The starting design is a 64-residue minibinder that lies against a DUF3846 domain-containing protein from Cnuibacter physcomitrellae, using its second helix and the long loop that leads into it. All structures and binding effects described here come from computation rather than experiment.

Target sequence: MTSYLGVKIDAEGSIHIVEFAAEDVHDRLAALYRLIGCDVVETVDVHHGVTVWVDEEGLYRQDPNPMLTAVVRQSVPQQTPIHGAGVFLASTEDGDIASLSQDQALAVVQWWLHSSPTADLAAASFV

Starting binder: SRAEYRARFRAFLRELAQSVDDDDEELEPTFALRPGLAGYEDLAEYVRVAYARAERRERRRARR

This is the structural model for those sequences.
Amino acid sequence: MTSYLGVKIDAEGSIHIVEFAAEDVHDRLAALYRLIGCDVVETVDVHHGVTVWVDEEGLYRQDPNPMLTAVVRQSVPQQTPIHGAGVFLASTEDGDIASLSQDQALAVVQWWLHSSPTADLAAASFV
Amino acid sequence: SRAEYRARFRAFLRELAQSVDDDDEELEPTFALRPGLAGYEDLAEYVRVAYARAERRERRRARR
């Protein structure tokens, strides 16, 4: 049983530190499905070895998330609009899920703090 | 008000620091951290408390 620490930006744009336990890949995916509210996920790589997990079908099944979109666009300026909640985790060299280090979690928090002014611009991109 | 917001946030952190239940990964936060009402110092403290809590929970789990 391994415990994982990450950062979630929920569908309302609020930020949470999240922790979940998992024994294998199936348990990790199940935790992400519950945290995001979906049954299939995709990733977007961002700065500092951080990866955000989102609903792969969010465009069709989830509400727009201007705050999450603005956060990701600090790293990926041309990022297409993101829908639904996102869970930020680290990736290993092999592409496996790892906990955010405390420094990585602080980086996500800083991105979130700096994105408030640009969230209205991100909201416009959903038209 | 900002003062009421900060009081609620500190109460949330106190509850978080005291919670060590292995099953509470799925608990909904009782406090929404919204842009414009939280500063860096508040959020850095949140990260510190959450990471310290995770260490305590890991040690407790290891003793079971």

In the binder's loop, Leu33 forms a backbone hydrogen bond with target Ile15, and Pro35 rests against target Met67 and Trp112. Along the helix, Leu43 meets a hydrophobic patch made by target Val109, Trp112 and Leu113. Two binder tyrosines combine packing with hydrogen bonds to the target's backbone, Tyr46 at target Ile17 and Tyr51 at target Leu100 and Ser101.

Each trial makes replacements in the incumbent, the best binder so far, and is judged against it.

## Trial 1: Leu33 and Tyr46

With lysine in place of Leu33 and glutamate in place of Tyr46, the binder is predicted to bind far worse. No reliable pose emerges, so the new contacts are unknown. The original side chains cover target Ile15, His16 and Ile17, and charged groups probably suit this partly hydrophobic strand poorly, though neither replacement can be blamed alone.

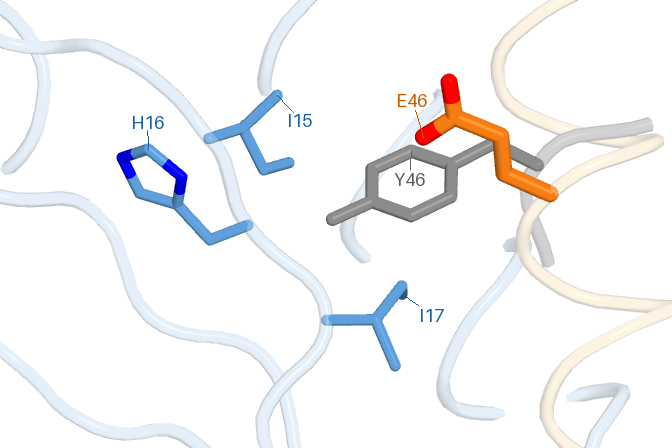
Glutamate in place of Tyr46 beside target Ile15, His16 and Ile17, with the old side chain gray, the new one orange and target residues blue. The close-ups each come from a single predicted structure, whose polar contacts are dashed; the text counts only contacts that most of the models share.

## Trial 2: Arg61

Threonine in place of Arg61 leaves predicted affinity about the same. Near the end of the second helix, the arginine only grazes target Ser3 and Glu19, and threonine makes no lasting contact. There appears to be little to lose here.

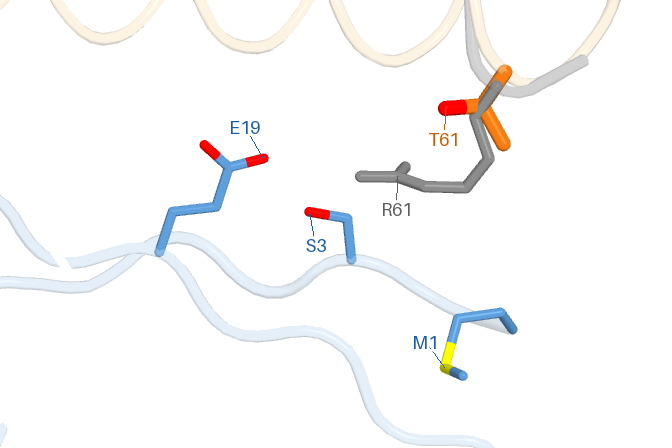
Threonine in place of Arg61, with target Met1, Ser3 and Glu19.

## Trial 3: Glu25 and Glu26

Aspartate in place of Glu25 and valine in place of Glu26 make little difference to predicted binding. Loop position 26 trades a salt bridge with target Arg34 for packing against target Phe20, Ala31, Arg34 and Leu35, while Asp25 gains a backbone hydrogen bond to target Ala21. Binder Glu28 also pairs with target Lys8, but Pro29 leaves target His16. Gains and losses may cancel, and the replacements are not kept.

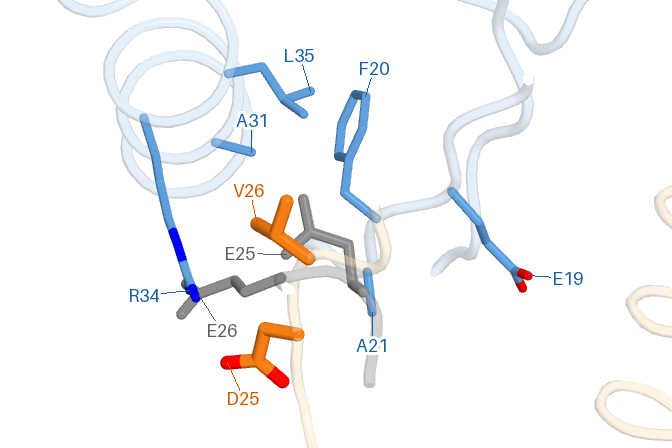
Valine in place of Glu26 and aspartate in place of Glu25, with target Phe20, Ala21, Ala31, Arg34 and Leu35.

## Trial 4: Leu43 and Tyr46

With arginine in place of Leu43 and tryptophan in place of Tyr46, predicted affinity falls steeply. The model gives no dependable pose. Arginine would bring a charge onto the hydrophobic patch around target Trp112, and tryptophan may be unable to reproduce the tyrosine's hydrogen bond to target Ile17. Either could account for the loss.

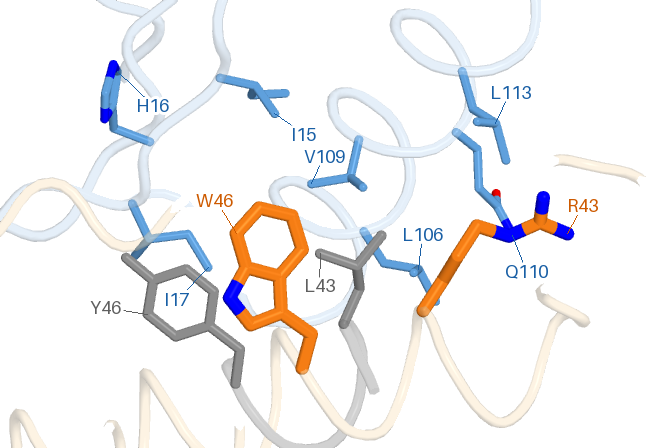
Tryptophan in place of Tyr46 and arginine in place of Leu43, with target His16, Ile17, Val109 and Leu113.

## Trial 5: Glu25 and Tyr46

A binder with tyrosine in place of Glu25 and glutamate in place of Tyr46 is predicted to bind much worse. Its placement is again uncertain. Glu25 has no regular partner in the incumbent, so suspicion falls on removing the Tyr46 ring from target His16 and Ile17, a change shared with the first trial.

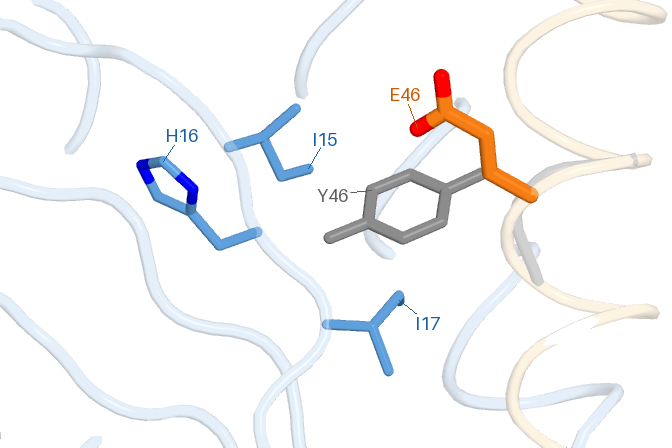
Glutamate in place of Tyr46, with target Ile15, His16 and Ile17.

## Trial 6: Glu25 and Arg63

Aspartate in place of Glu25 and alanine in place of Arg63 leave predicted affinity essentially level. Neither the loop position nor the helix end engages the target consistently, before or after, which fits the neutral result.

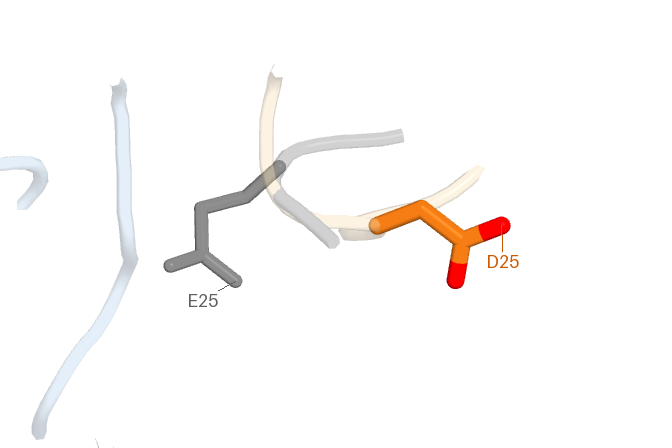
Aspartate in place of Glu25, with the old binder overlaid on the new pose and no target residue near enough to draw.

## Trial 7: Pro35 and Tyr51

With isoleucine in place of Pro35 and methionine in place of Tyr51, predicted affinity falls sharply. No trustworthy pose remains to inspect. Proline may stiffen the loop against target Met67 and Trp112, while methionine lacks the ring and hydroxyl that tyrosine offers near target Leu100 and Ser101. The two effects cannot be separated.

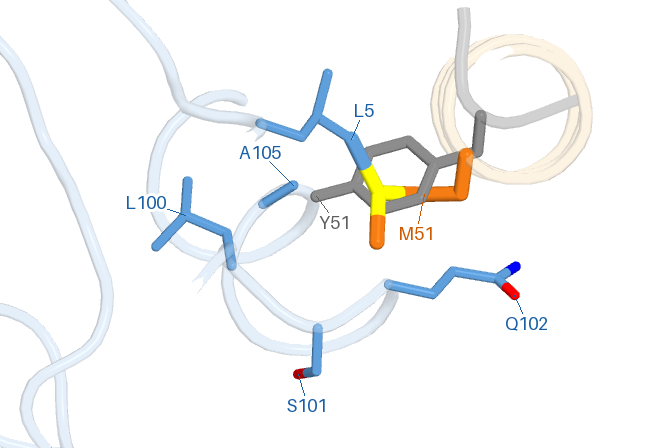
Methionine in place of Tyr51, with target Leu5, Leu100, Ser101, Gln102 and Ala105.

## Trial 8: Arg61

Leucine in place of Arg61 is predicted to bind about as well as the incumbent, which is still the starting design. Like threonine, leucine gives up a glancing approach to target Ser3 and Glu19, suggesting that this position contributes little.

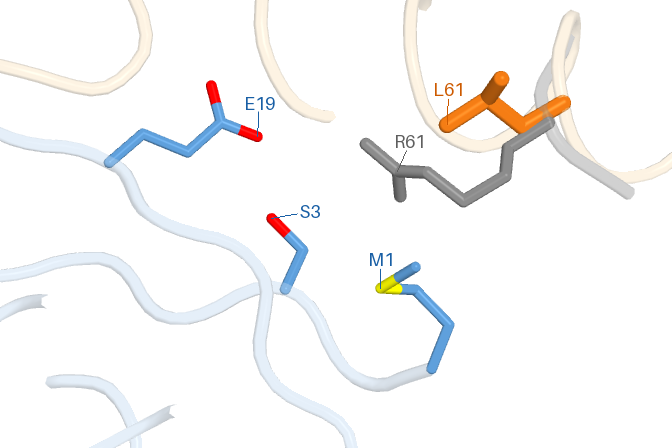
Leucine in place of Arg61, with target Met1, Ser3 and Glu19.

## Trial 9: Ala54

With arginine in place of Ala54, predicted affinity rises, and this design becomes the incumbent. From the second helix, alanine reaches only target Leu5. Arginine keeps that contact, lies against target Glu19, and hydrogen bonds to target Ser99 and the backbone of target Ser3. Its long stem and polar tip plausibly suit a hydrophobic spot bordered by polar groups. Loop contacts also shift, so the gain may not be entirely local.

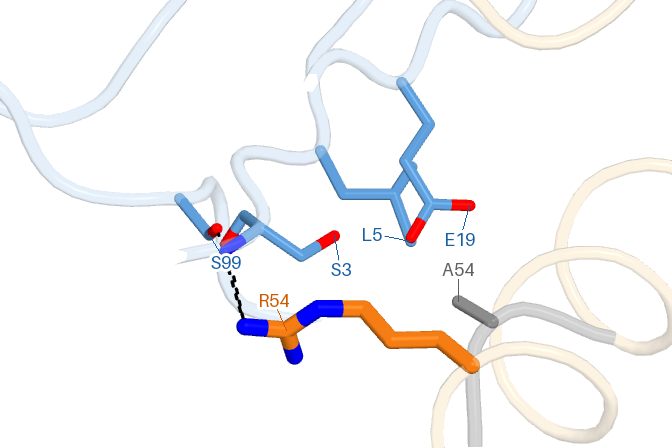
Arginine in place of Ala54, with target Ser3, Leu5, Glu19 and Ser99.

## Trial 10: Ala50 and Arg53

Valine in place of Ala50 and tryptophan in place of Arg53 give a design predicted to bind better, and both are carried forward. Valine keeps alanine's contact with target Ile17 while offering more nonpolar surface. Tryptophan lies against target Glu19, which Arg53 only brushes in the incumbent. Fuller packing along the helix may outweigh the loop's lost contacts with target Ala21, Arg34 and Leu35, but the credit cannot be divided between the replacements.

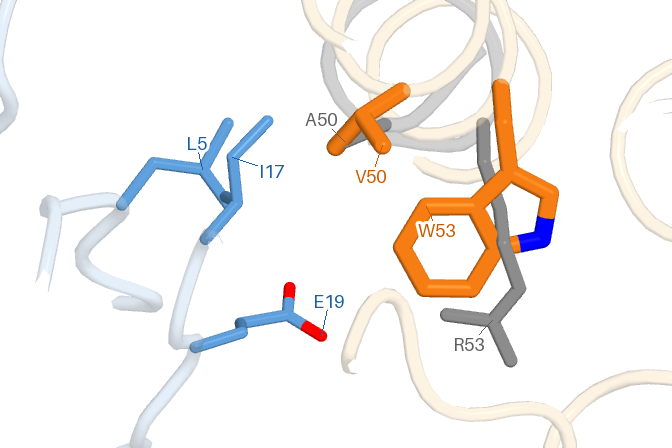
Valine in place of Ala50 and tryptophan in place of Arg53, with target Leu5, Ile17 and Glu19.

## Trial 11: Leu33 and Tyr51

With phenylalanine in place of Leu33 and asparagine in place of Tyr51, the design is predicted to bind far worse. Both positions disengage: the loop loses its backbone hydrogen bond to target Ile15, and the helix loses the tyrosine's contacts around target Leu5 and Leu100. Asparagine is probably too small and polar for that site, and phenylalanine may displace the loop.

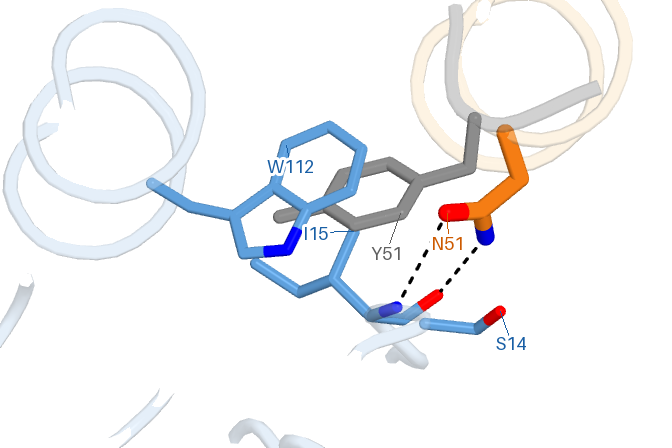
Asparagine in place of Tyr51, with the old binder overlaid on the new pose and target Ser14, Ile15 and Trp112 drawn.

## Trial 12: Arg48 and Tyr51

With lysine in place of Arg48 and valine in place of Tyr51, predicted affinity falls. Position 48 only skims target Gln102 with either side chain, so valine is the likelier cause. It scarcely reaches target Leu5 and Gln102 and loses the hydrogen bond to target Leu100. Hydrophobic character alone seems insufficient here.

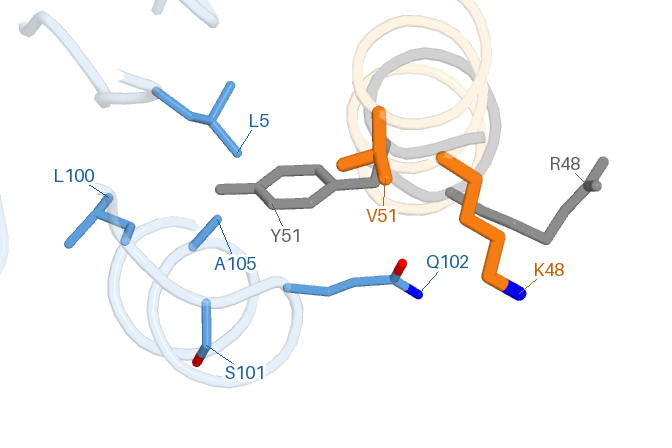
Valine in place of Tyr51 and lysine in place of Arg48, with target Leu5, Leu100 and Gln102.

## Trial 13: Leu27 and Glu28

Proline in place of Leu27 and leucine in place of Glu28 raise predicted affinity, giving a new incumbent. Where Glu28 has no stable partner, leucine settles against target Ile17, Val18 and Glu19, and binder Val50 now also reaches target Leu5. Covering the strand with a nonpolar side chain is a plausible source of the gain. Position 27 stays out of steady contact, although proline could help by restricting the loop.

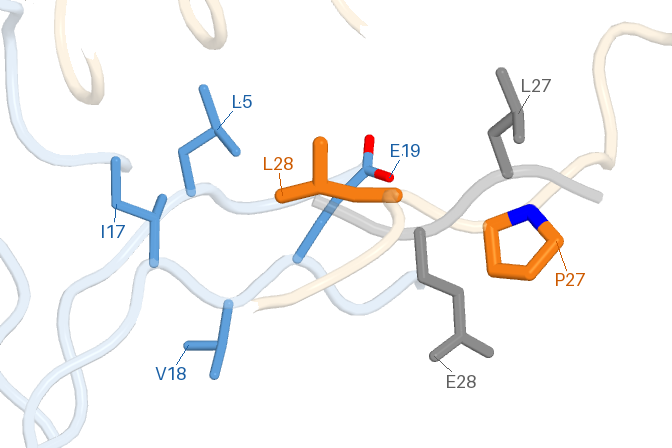
Leucine in place of Glu28 and proline in place of Leu27, with target Leu5, Ile17, Val18 and Glu19.

## Trial 14: Ala32 and Tyr51

With threonine in place of Ala32 and phenylalanine in place of Tyr51, predicted affinity holds steady, and the incumbent stays. Phenylalanine retains most of the tyrosine's packing but loses the hydrogen bonds to target Leu100 and Ser101. The ring may matter more than the hydroxyl, though a new hydrogen bond from Thr32 to target His16 could mask a cost.

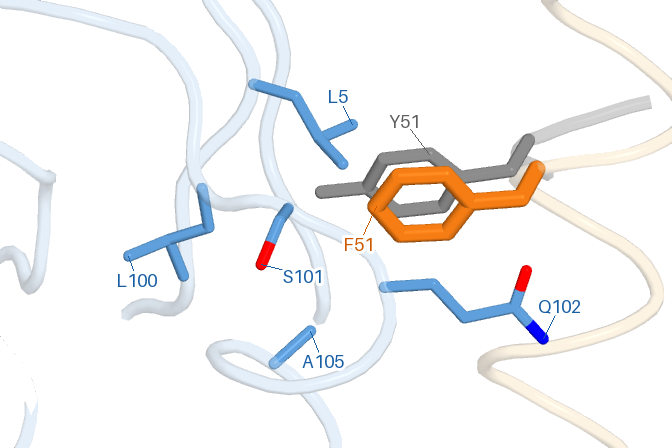
Phenylalanine in place of Tyr51, with target Leu5, Leu100, Ser101, Gln102 and Ala105.

## Trial 15: Arg8 and Arg60

Glutamate in place of Arg8 and alanine in place of Arg60 have no appreciable effect on predicted binding. These positions, one on each helix, have no persistent target partner in either design, which probably explains why the shift in charge is tolerated.

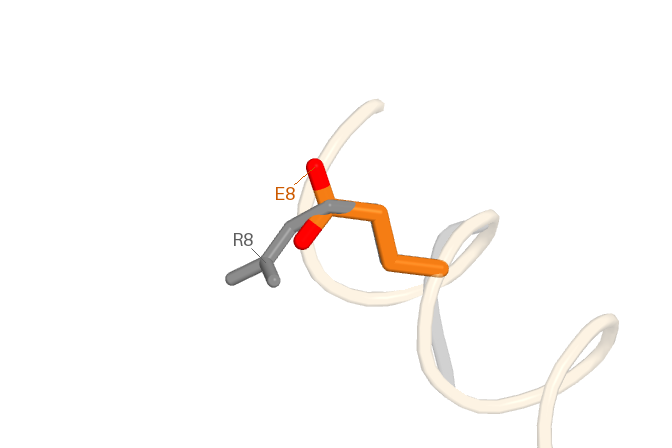
Glutamate in place of Arg8, with no target residue close enough to show.

## Trial 16: Tyr40 and Tyr51

A design with glutamate in place of Tyr40 and phenylalanine in place of Tyr51 is predicted to bind much like the incumbent, and is not adopted. Tyr40 leans on target Gln110, whereas glutamate hydrogen bonds to it and touches target Leu113. Phenylalanine again preserves packing against target Leu5, Ser101, Gln102 and Ala105, strengthening the case for the ring.

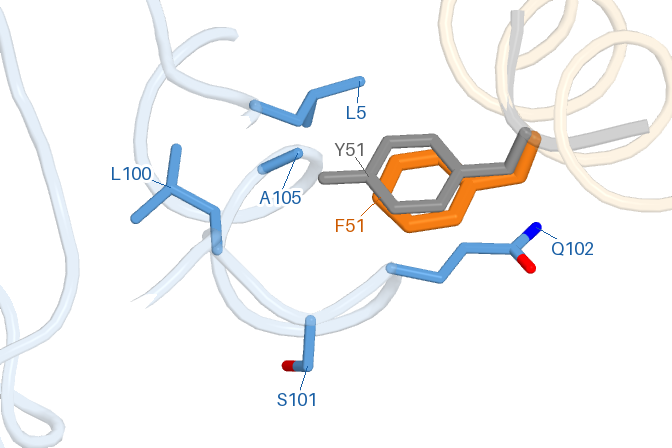
Phenylalanine in place of Tyr51, among target Leu5, Leu100, Ser101, Gln102 and Ala105.

## Trial 17: Tyr51 and Arg54

With leucine in place of Tyr51 and alanine in place of Arg54, the binder is predicted to bind worse. Of the tyrosine's partners, leucine keeps only target Gln102. Alanine loses the hydrogen bond to target Ser3 and hardly meets target Leu5. Since this also undoes the favorable replacement of trial 9, both changes may contribute.

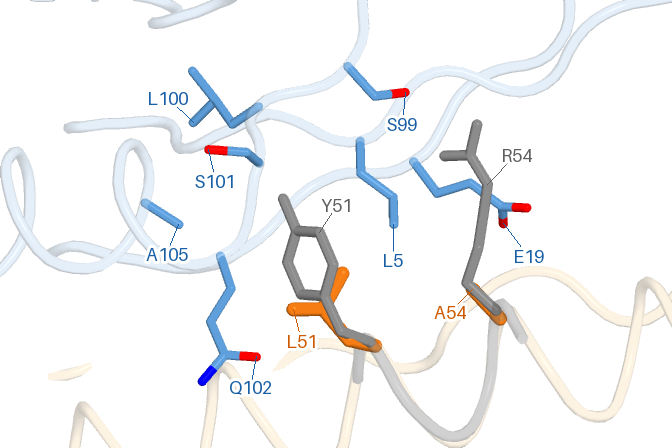
Leucine in place of Tyr51 and alanine in place of Arg54, with target Leu5, Glu19, Ser99 and Gln102.

## Trial 18: Leu43 and Tyr46

Methionine in place of Leu43 and glutamine in place of Tyr46 bring a large fall in predicted affinity. Methionine holds target Val109 but loses target Trp112 and Leu113. Glutamine makes only faint contact with target Ile17, without the hydrogen bond to its backbone. Neither is charged, which suggests that shape and fit matter in this region.

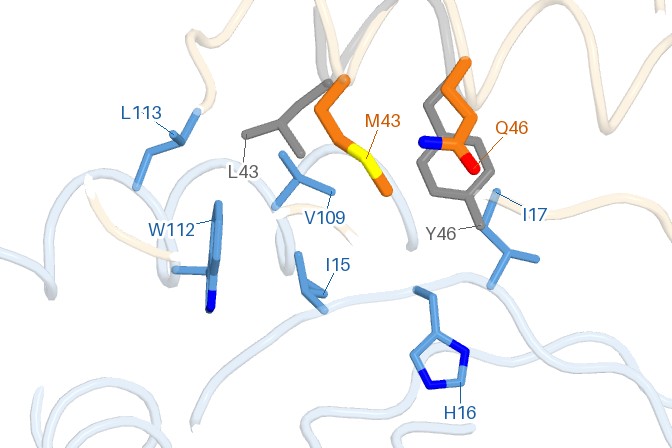
Methionine in place of Leu43 and glutamine in place of Tyr46, with target His16, Ile17, Val109, Trp112 and Leu113.

## Trial 19: Leu28 and Ala32

Phenylalanine in place of Leu28 and glutamate in place of Ala32 leave predicted affinity roughly unchanged, and neither is kept. Phenylalanine covers the same strand residues as leucine and adds target Leu5, which binder Val50 loses. Glutamate sits more fully against target His16 than alanine does, but brings a negative charge near target Asp10. These effects may offset one another.

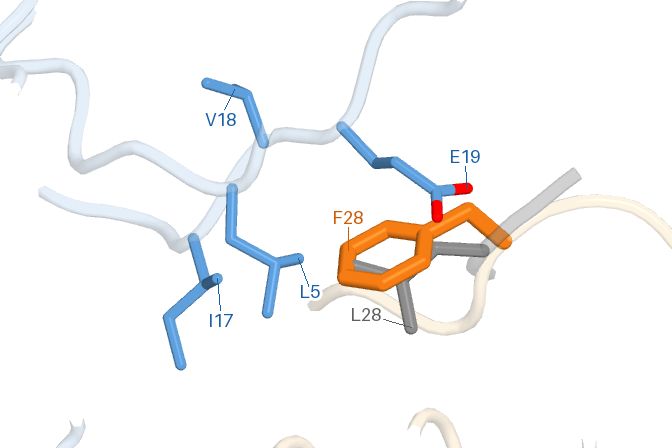
Phenylalanine in place of Leu28, with target Leu5, Ile17, Val18 and Glu19.

## The resulting design

The best design is the incumbent from trial 13, carrying Pro27, Leu28, Val50, Trp53 and Arg54. It is predicted to bind far better than the starting design, and its interface is modelled with confidence.

Final binder: SRAEYRARFRAFLRELAQSVDDDDEEPLPTFALRPGLAGYEDLAEYVRVVYAWRERRERRRARR

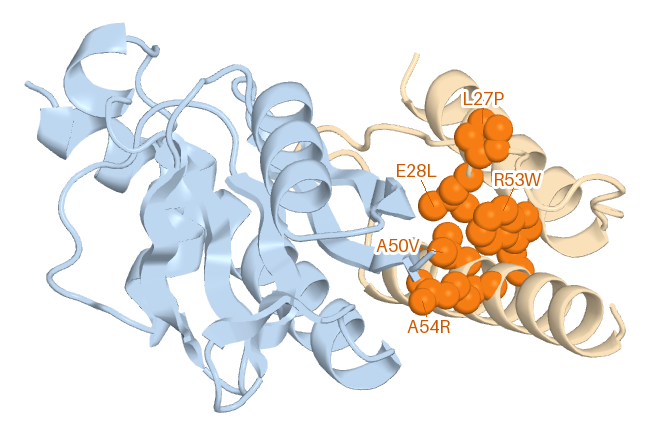
The final complex, with the target pale blue, the binder pale orange and side chains that differ from the start as orange spheres.

The predictions favor a helix anchored by Leu43 on the target's Val109, Trp112 and Leu113 patch, Tyr46 against target His16 and Ile17, and an aromatic ring at position 51, where phenylalanine appears to serve about as well as tyrosine. Arginine at binder position 54 is the one gain isolated by a single replacement. Val50 and Trp53 are favored as a pair, as are Pro27 and Leu28, the latter laying a hydrophobic side chain on the target strand. The loop also retains Leu33, backbone-bonded to target Ile15, and Pro35 beside target Trp112.

The predictions argue against nonaromatic residues at binder position 51 and against disturbing Leu33, Pro35, Leu43 or Tyr46, although all this evidence comes from paired replacements. They show little to gain from the changes tried at peripheral binder positions 8, 25, 60, 61 and 63.